# Mutating a minibinder against a Burkholderiales SDR oxidoreductase

The target was an SDR family NAD(P)-dependent oxidoreductase from Burkholderiales, possibly one domain of it.

Target sequence: MNDIALESQVALVTGASRGIGAAIALELARKGARVIGTATSDAGAATIRAALAAFPGCDGRTLNVTDGAAIEALVDAVTKEQGGLQILVNNAGITRDTLAMRMKDDDWDAVIDTNLKGVFRMSRAVLRTMMKQRYGRIISITSVVGASGNPG

Starting binder sequence: DEDEEEALLKKILDHLFELLKPDEDDDGDNFVARFTITVITSNGISAFVSSFSIKFDDDDDDDDEEEDFEEFEEKFDEAFEIFKGDFREFILNQ

Backbone model:
Amino acid sequence: MNDIALESQVALVTGASRGIGAAIALELARKGARVIGTATSDAGAATIRAALAAFPGCDGRTLNVTDGAAIEALVDAVTKEQGGLQILVNNAGITRDTLAMRMKDDDWDAVIDTNLKGVFRMSRAVLRTMMKQRYGRIISITSVVGASGNPG
Amino acid sequence: DEDEEEALLKKILDHLFELLKPDEDDDGDNFVARFTITVITSNGISAFVSSFSIKFDDDDDDDDEEEDFEEFEEKFDEAFEIFKGDFREFILNQ
């Protein structure tokens, strides 16, 4: 079932310092991928590096997915340093509670654009590399937790 | 409780690796951007919104790499607009 081999593949995982993102990054590394995980803080990046320390070529980087210039710089650096970029996992994601609060208004398209901005920017930034490789996977994960009535 | 979290995580990872498997459309000339939302609920059920694939058309003998990339970006932008609509429908039906 989990018998896929990912040697020679490079994966970029956003939101990788804890939770589902960390588990994804770890399992990709176990399958042989060189995993670059991102977090919004230097402490988060260090956590990623520690979690992936057993896997050669893996790393943790600080990234704010709302910063387009930082996104482009990171994708370029990963592509150059690793020789390519085959897998993007967008996990610095949107919670349902945030979307539900914003969707009660008539400005629905703006709410969706704001909340998917990081996913769009990350995904767009990897396109040139993936086109040149003639291979790529862009996977976006959203965690939706049913609210108990009020966001805390 | 730990058993439920571990079971949910396993479902997410199994789904992720299904999306990473080579498929019939991976023939070396295809770029497959599987743009999928995997939704995780408090009931431990993962639900997906339909993904889309962007196929690189290799019939073009033209050497203009930048024009090919611009066309590819346009296809991505169009596909992403459809994705936003699908995501909106999914959220509204939850």
């Amino acid at each position: 079932m989990n018998d896929i081999a990912l040697e020679s593949q490079v994966a970029l995982v956003t939101g990788a310092s804890r939770g589902i993102g960390a588990a994804i990054a770890l399992e990709l590394a176990r399958k042989g991928a060189r995993v670059i995980g991102t977090a919004t803080s230097d402490a988060g990046a260090a956590t990623i590096r520690a979690a992936l320390a057993a896997f050669p070529g893996c790393d943790g980087r600080t990234l704010n997915v709302t910063d387009g210039a930082a996104i482009e710089a990171l994708v370029d650096a990963v592509t150059k340093e690793q020789g390519g970029l085959q897998i993007l996992v967008n996990n610095a994601g949107i919670t349902r509670d945030t979307l539900a609060m914003r969707m009660k208004d008539d400005d629905w398209d703006a709410v969706i654009d704001t909340n998917l901005k990081g996913v769009f920017r990350m995904s767009r930034a990897v396109l040139r590399t993936m086109m040149k490789q003639r291979y790529g996977r862009i996977i976006s994960i959203t965690s939706v937790v049913g609210a108990s009535g009020n966001p805390g | 409780d730990e058993d439920e979290e571990e079971a949910l995580l396993k479902k997410i990872l199994d789904h992720l690796f299904e999306l990473l498997k080579p498929d019939e459309d991976d023939d070396g000339d295809n770029f497959v951007a599987r743009f999928t939302i995997t939704v995780i609920t408090s009931n431990g059920i993962s639900a997906f919104v339909s993904s889309f694939s962007i196929k690189f058309d290799d019939d073009d003998d033209d050497d203009d790499e930048e024009e090919d990339f611009e066309e590819f970006e346009e296809k991505f932008d169009e596909a992403f607009e459809i994705f936003k609509g699908d995501f909106r429908e999914f959220i509204l039906n939850q």

All structures and binding effects described here were inferred by computation, not observed.

## Step 1: F56E/F87W

The binder's loop residue F56 lay against target M131 and R134, and F87, in its second helix, against target I112 and L116. Predicted affinity was essentially unchanged, so the starting design remained the running best. E56 only grazed its neighbours, while W87 kept both contacts, suggesting room for a larger aromatic ring.

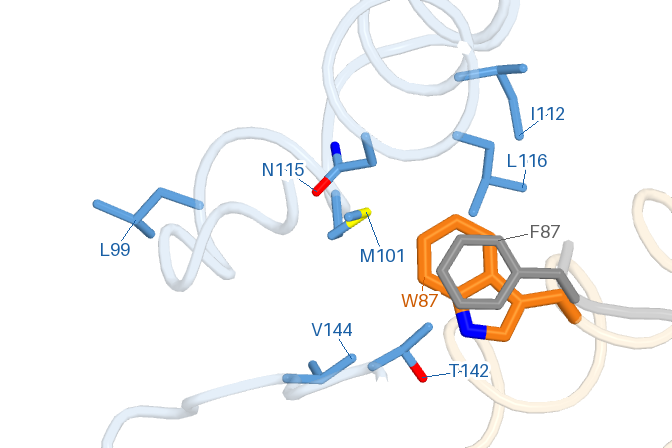
F87W near target I112 and L116, with the old side chain gray, the new one orange and target residues blue. These views use one predicted model apiece and draw its polar contacts as dashes; the text counts only contacts that most of the models share.

## Step 2: F35Y/T36V/E73W/R88L

In the binder's first strand, F35 touched target V119 and I138, and T36 paired with the backbone of target S140. In the second helix, E73 formed a salt bridge with target R124, and R88 rested on target W108.

The variant was inferior by the score and was dropped. Y35 hydrogen-bonded to target S140 but left V119, while V36 and L88 kept the earlier contacts. W73 packed against target R124, which lost its salt bridges to binder positions 73 and 77, a plausible cost.

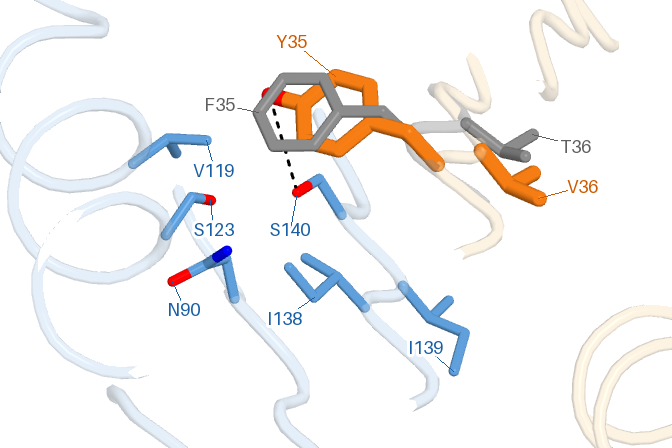
F35Y/T36V beside target V119, I138 and S140.

## Step 3: L16K/F87R

L16, in the binder's first helix, contacted target I24 and I139, while F87 covered target I112 and L116. These mutations were expected to reduce affinity greatly and were discarded. No reliable binding arrangement emerged. Both put a charge against hydrocarbon side chains, which probably disfavoured the complex.

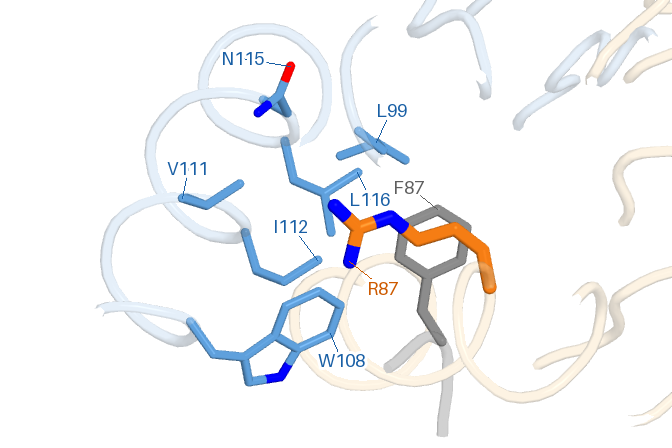
F87R, overlaid on the earlier design's pose, near target W108, I112 and L116.

## Step 4: L19Q/K21E/T38I/S42E

Binder L19 touched target I139 and made a backbone hydrogen bond to R137, and loop residue K21 lay against target I4. T38 paired with the backbone of target S140 and T142, while S42 skimmed target V144 to G146.

The set was expected to enhance affinity and became the running best. I38 kept the strand pairing and added packing on target I139 and I141, a natural fit for a branched hydrophobic residue. Q19 and E21 both made backbone hydrogen bonds to target R137, and E42 remained peripheral. No mutation's share was isolated.

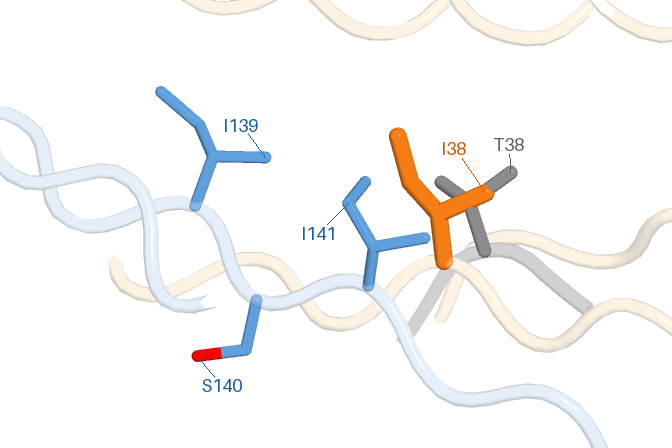
T38I against target I139, S140 and I141.

## Step 5: F17Y/I91D

F17, in the binder's first helix, touched target I4, E27, L28 and K31. Near the end of the second helix, I91 met target M103, W108 and V144.

By the score, the pair was inferior to the running best and was set aside. Y17 gained a hydrogen bond to target E27 but left L28. D91 retained only target W108, so a carboxylate in this nonpolar patch was the likelier liability.

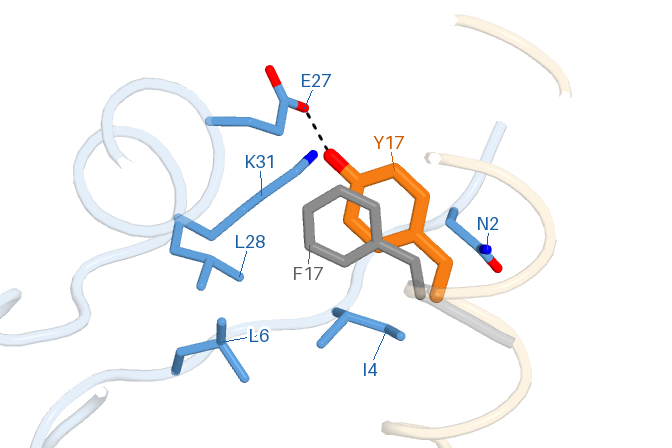
F17Y among target I4, E27, L28 and K31.

## Step 6: E65L/F76W

In the binder's second helix, E65 brushed target M131 and K132, and F76 sat against target F120, S123, R124 and L127. The mutations were expected to reduce affinity and were not kept. L65 reached target K132, but W76 held only F120, perhaps because the larger ring could not settle against the target helix.

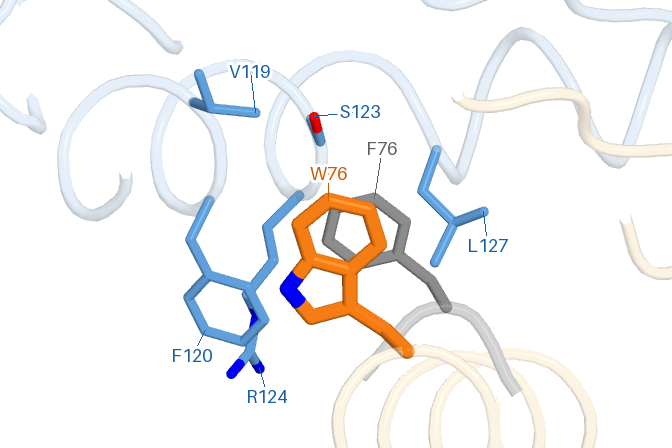
F76W near target F120, S123, R124 and L127.

## Step 7: E21F/F35Y

Binder E21 made a backbone hydrogen bond to target R137, and F35 packed against target I138. This variant proved inferior by the score, leaving the running best in place. F21 found no stable partner. Y35 touched target V119 and I138 and again bonded to S140. Both Y35 variants had fared worse, hinting that its hydroxyl was costly to bury.

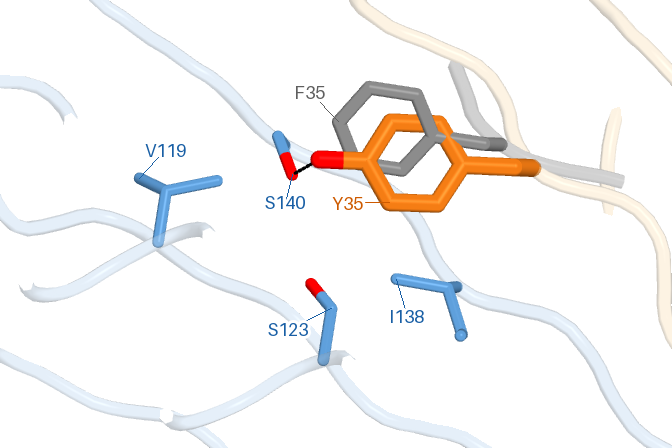
F35Y beside target V119, I138 and S140.

## Step 8: F35L/I40M/F56E/L92I

Binder F35 touched target I138, and I40 paired with the backbone of target T142 and V144. F56 rested on target R134, and L92 grazed target M103.

Expected affinity hardly moved, and nothing was carried forward. L35 and M40 preserved their contacts, with M40 also reaching target I20 and S143. E56 formed a salt bridge with target R134, and I92 met target W108. These hydrophobic sites seemed to tolerate similar side chains.

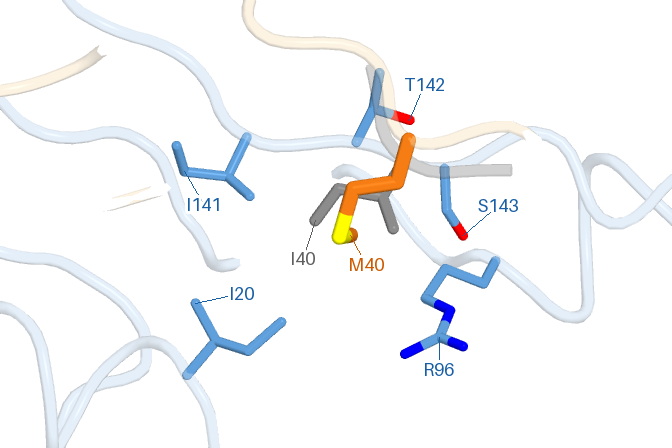
M40 replacing I40 near target I20, T142 and S143.

## Step 9: L20Y/E73D

L20, ending the binder's first helix, nestled against target I87, R137 and I139. E73 formed a salt bridge with target R124.

The pair was far inferior by the score and was dropped. D73 kept its bridge and added one to target R128. Y20, however, left all of leucine's partners for target Y135, and the first helix's contacts shifted. Tyrosine was probably too bulky for that site.

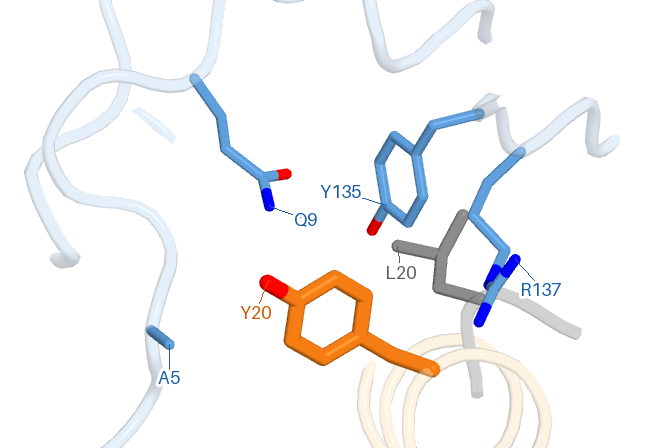
L20Y near target Y135 and R137, with the old binder overlaid on the new pose.

## Step 10: F31Q/D57S

F31, in the binder's first strand, spread over target M130, M131 and R134 to G136, whereas loop residue D57 had no lasting contact. The score was about level, so the running best stood. Q31 retained only target R134, to which S57 made a backbone hydrogen bond. Binder F56 took up target M130 and Y135, possibly compensating.

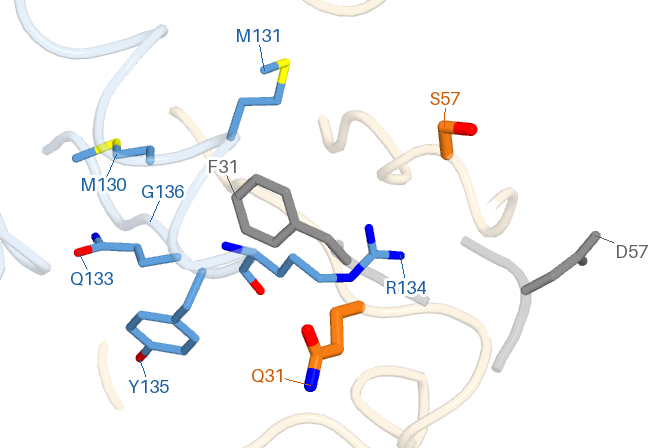
F31Q/D57S around target M130, M131, R134 and Y135.

## Step 11: L9Y/Q19R

In the binder's first helix, L9 touched target A23, and Q19 made a backbone hydrogen bond to target R137. No clear change in affinity was expected, and neither mutation was adopted. Y9 extended to target G19 and I20, and R19 kept the backbone bond. Contacts lost elsewhere, including binder L13 with target E27, may have offset the gain.

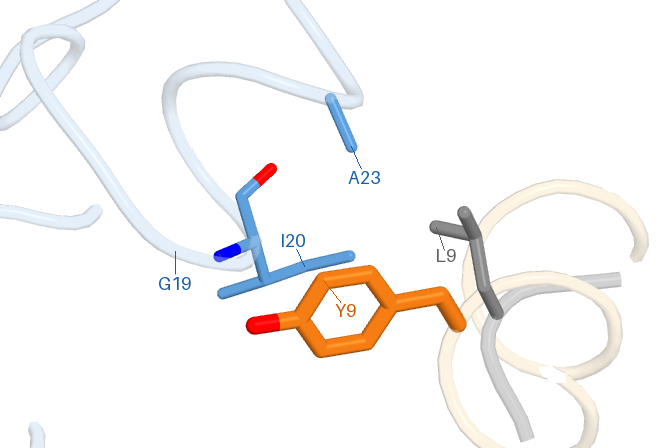
L9Y beside target G19, I20 and A23.

## Step 12: A33I/F56H

A33, in the binder's first strand, only just reached target G136, and F56 lay against target R134. Superior by the score, this variant became the running best. I33 packed against target M130 and G136, while H56 made little contact. Isoleucine plausibly filled space that alanine had left open, although it was not tested alone.

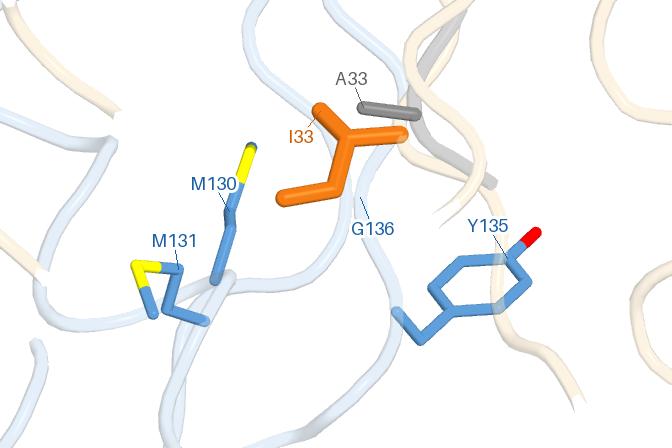
A33I next to target M130 and G136.

## Step 13: D14L/Q94E

D14, in the binder's first helix, hydrogen-bonded to target N2, and the terminal Q94 touched target S148. The variant was comparable by the score and was not retained. L14 had no steady partner, while binder E94 and E42 both formed salt bridges with target R96. These exchanges at the edges apparently mattered little or cancelled.

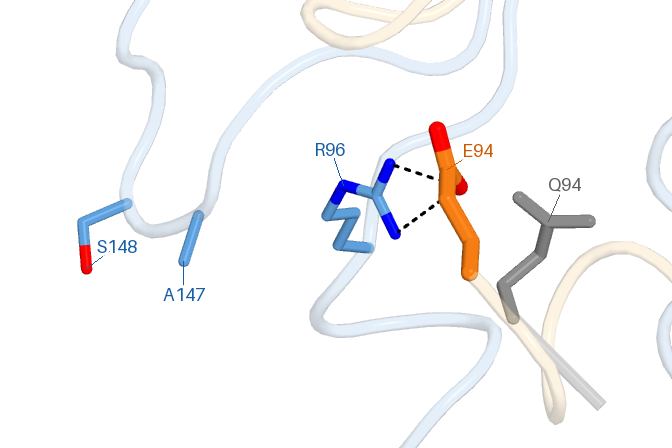
Q94E near target R96 and S148.

## Step 14: V32N/I33H/K84Y/I91E

Binder V32 made a backbone hydrogen bond to target R137, and I33 touched target M130 and G136. K84 formed a salt bridge with target D113 and contacted L116, while I91 met target W108, V144 and A147.

Together the mutations were expected to reduce affinity, and the running best was unchanged. N32 and H33 added hydrogen bonds around target M130 to R137, but Y84 traded the salt bridge for a hydrogen bond. E91, like D91 earlier, kept only target W108. The new polar contacts probably did not repay the lost packing and charge pairing.

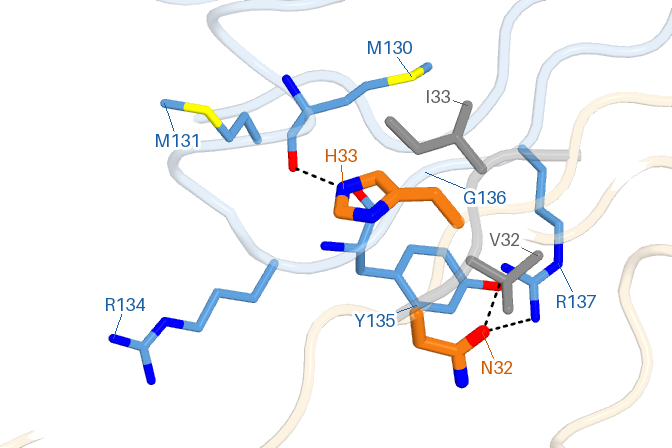
I33H/V32N along target M130, R134, Y135, G136 and R137.

## Step 15: F17Y/D68K

Binder F17 contacted target I4, E27, L28 and K31, and D68, in the second helix, grazed target M131. The pair was expected to enhance affinity and became the running best.

Y17 hydrogen-bonded to target E27 and packed against K31. K68 remained marginal, so its contacts explained little. Adding a lysine to an acidic helix may have eased repulsion within the binder. The result also pointed toward I91D as the problem in step 5, although the backgrounds differed.

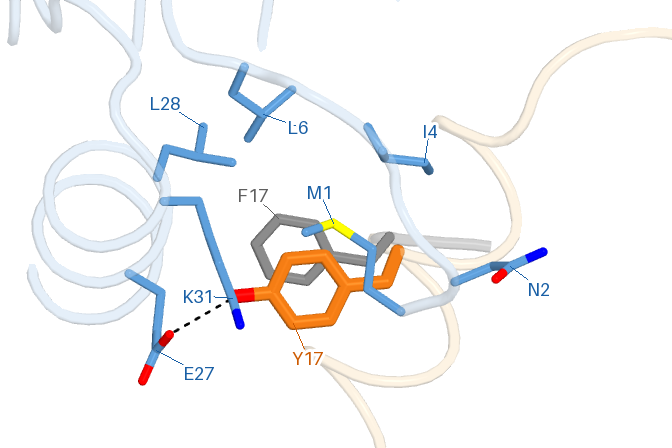
F17Y near target I4, E27, L28 and K31.

## The resulting design

The overall best carried F17Y/L19Q/K21E/A33I/T38I/S42E/F56H/D68K. It was far superior to the start by the score, and its interface was predicted with confidence.

Final binder sequence: DEDEEEALLKKILDHLYEQLEPDEDDDGDNFVIRFTIIVITENGISAFVSSFSIKHDDDDDDDDEEEKFEEFEEKFDEAFEIFKGDFREFILNQ

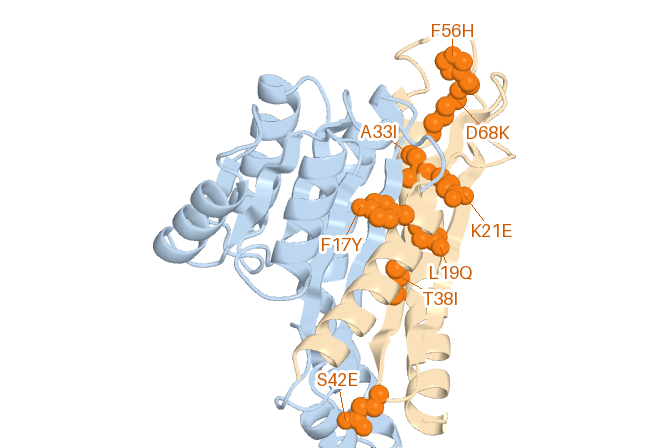
The whole final complex, with the target pale blue, the binder pale orange and side chains that differ from the start as orange spheres.

## What this target wants from a binder

The predictions favoured a binder strand, around positions 34 to 40, paired with the backbone of target G136 to V144. Isoleucine at binder positions 33 and 38 appeared in improved designs, and position 35 suited phenylalanine or leucine.

In the binder's first helix, they favoured leucine at 16 and 20 against target I24, I87 and I139, and accepted tyrosine at 17 beside target E27. The second helix needed hydrophobic side chains: F76 against target F120 and L127, an aromatic at 87 against I112, and I91 against W108 and V144. Alongside these, binder E73 and D77 paired with target R124, and binder K84 with target D113.

Because mutations always came in groups, the cautions are inferences. The predictions disfavoured charges at binder positions 16, 87 and 91, larger rings at 20 and 76, and tyrosine at 35. Extra hydrogen bonds or peripheral salt bridges did not reliably improve predicted affinity.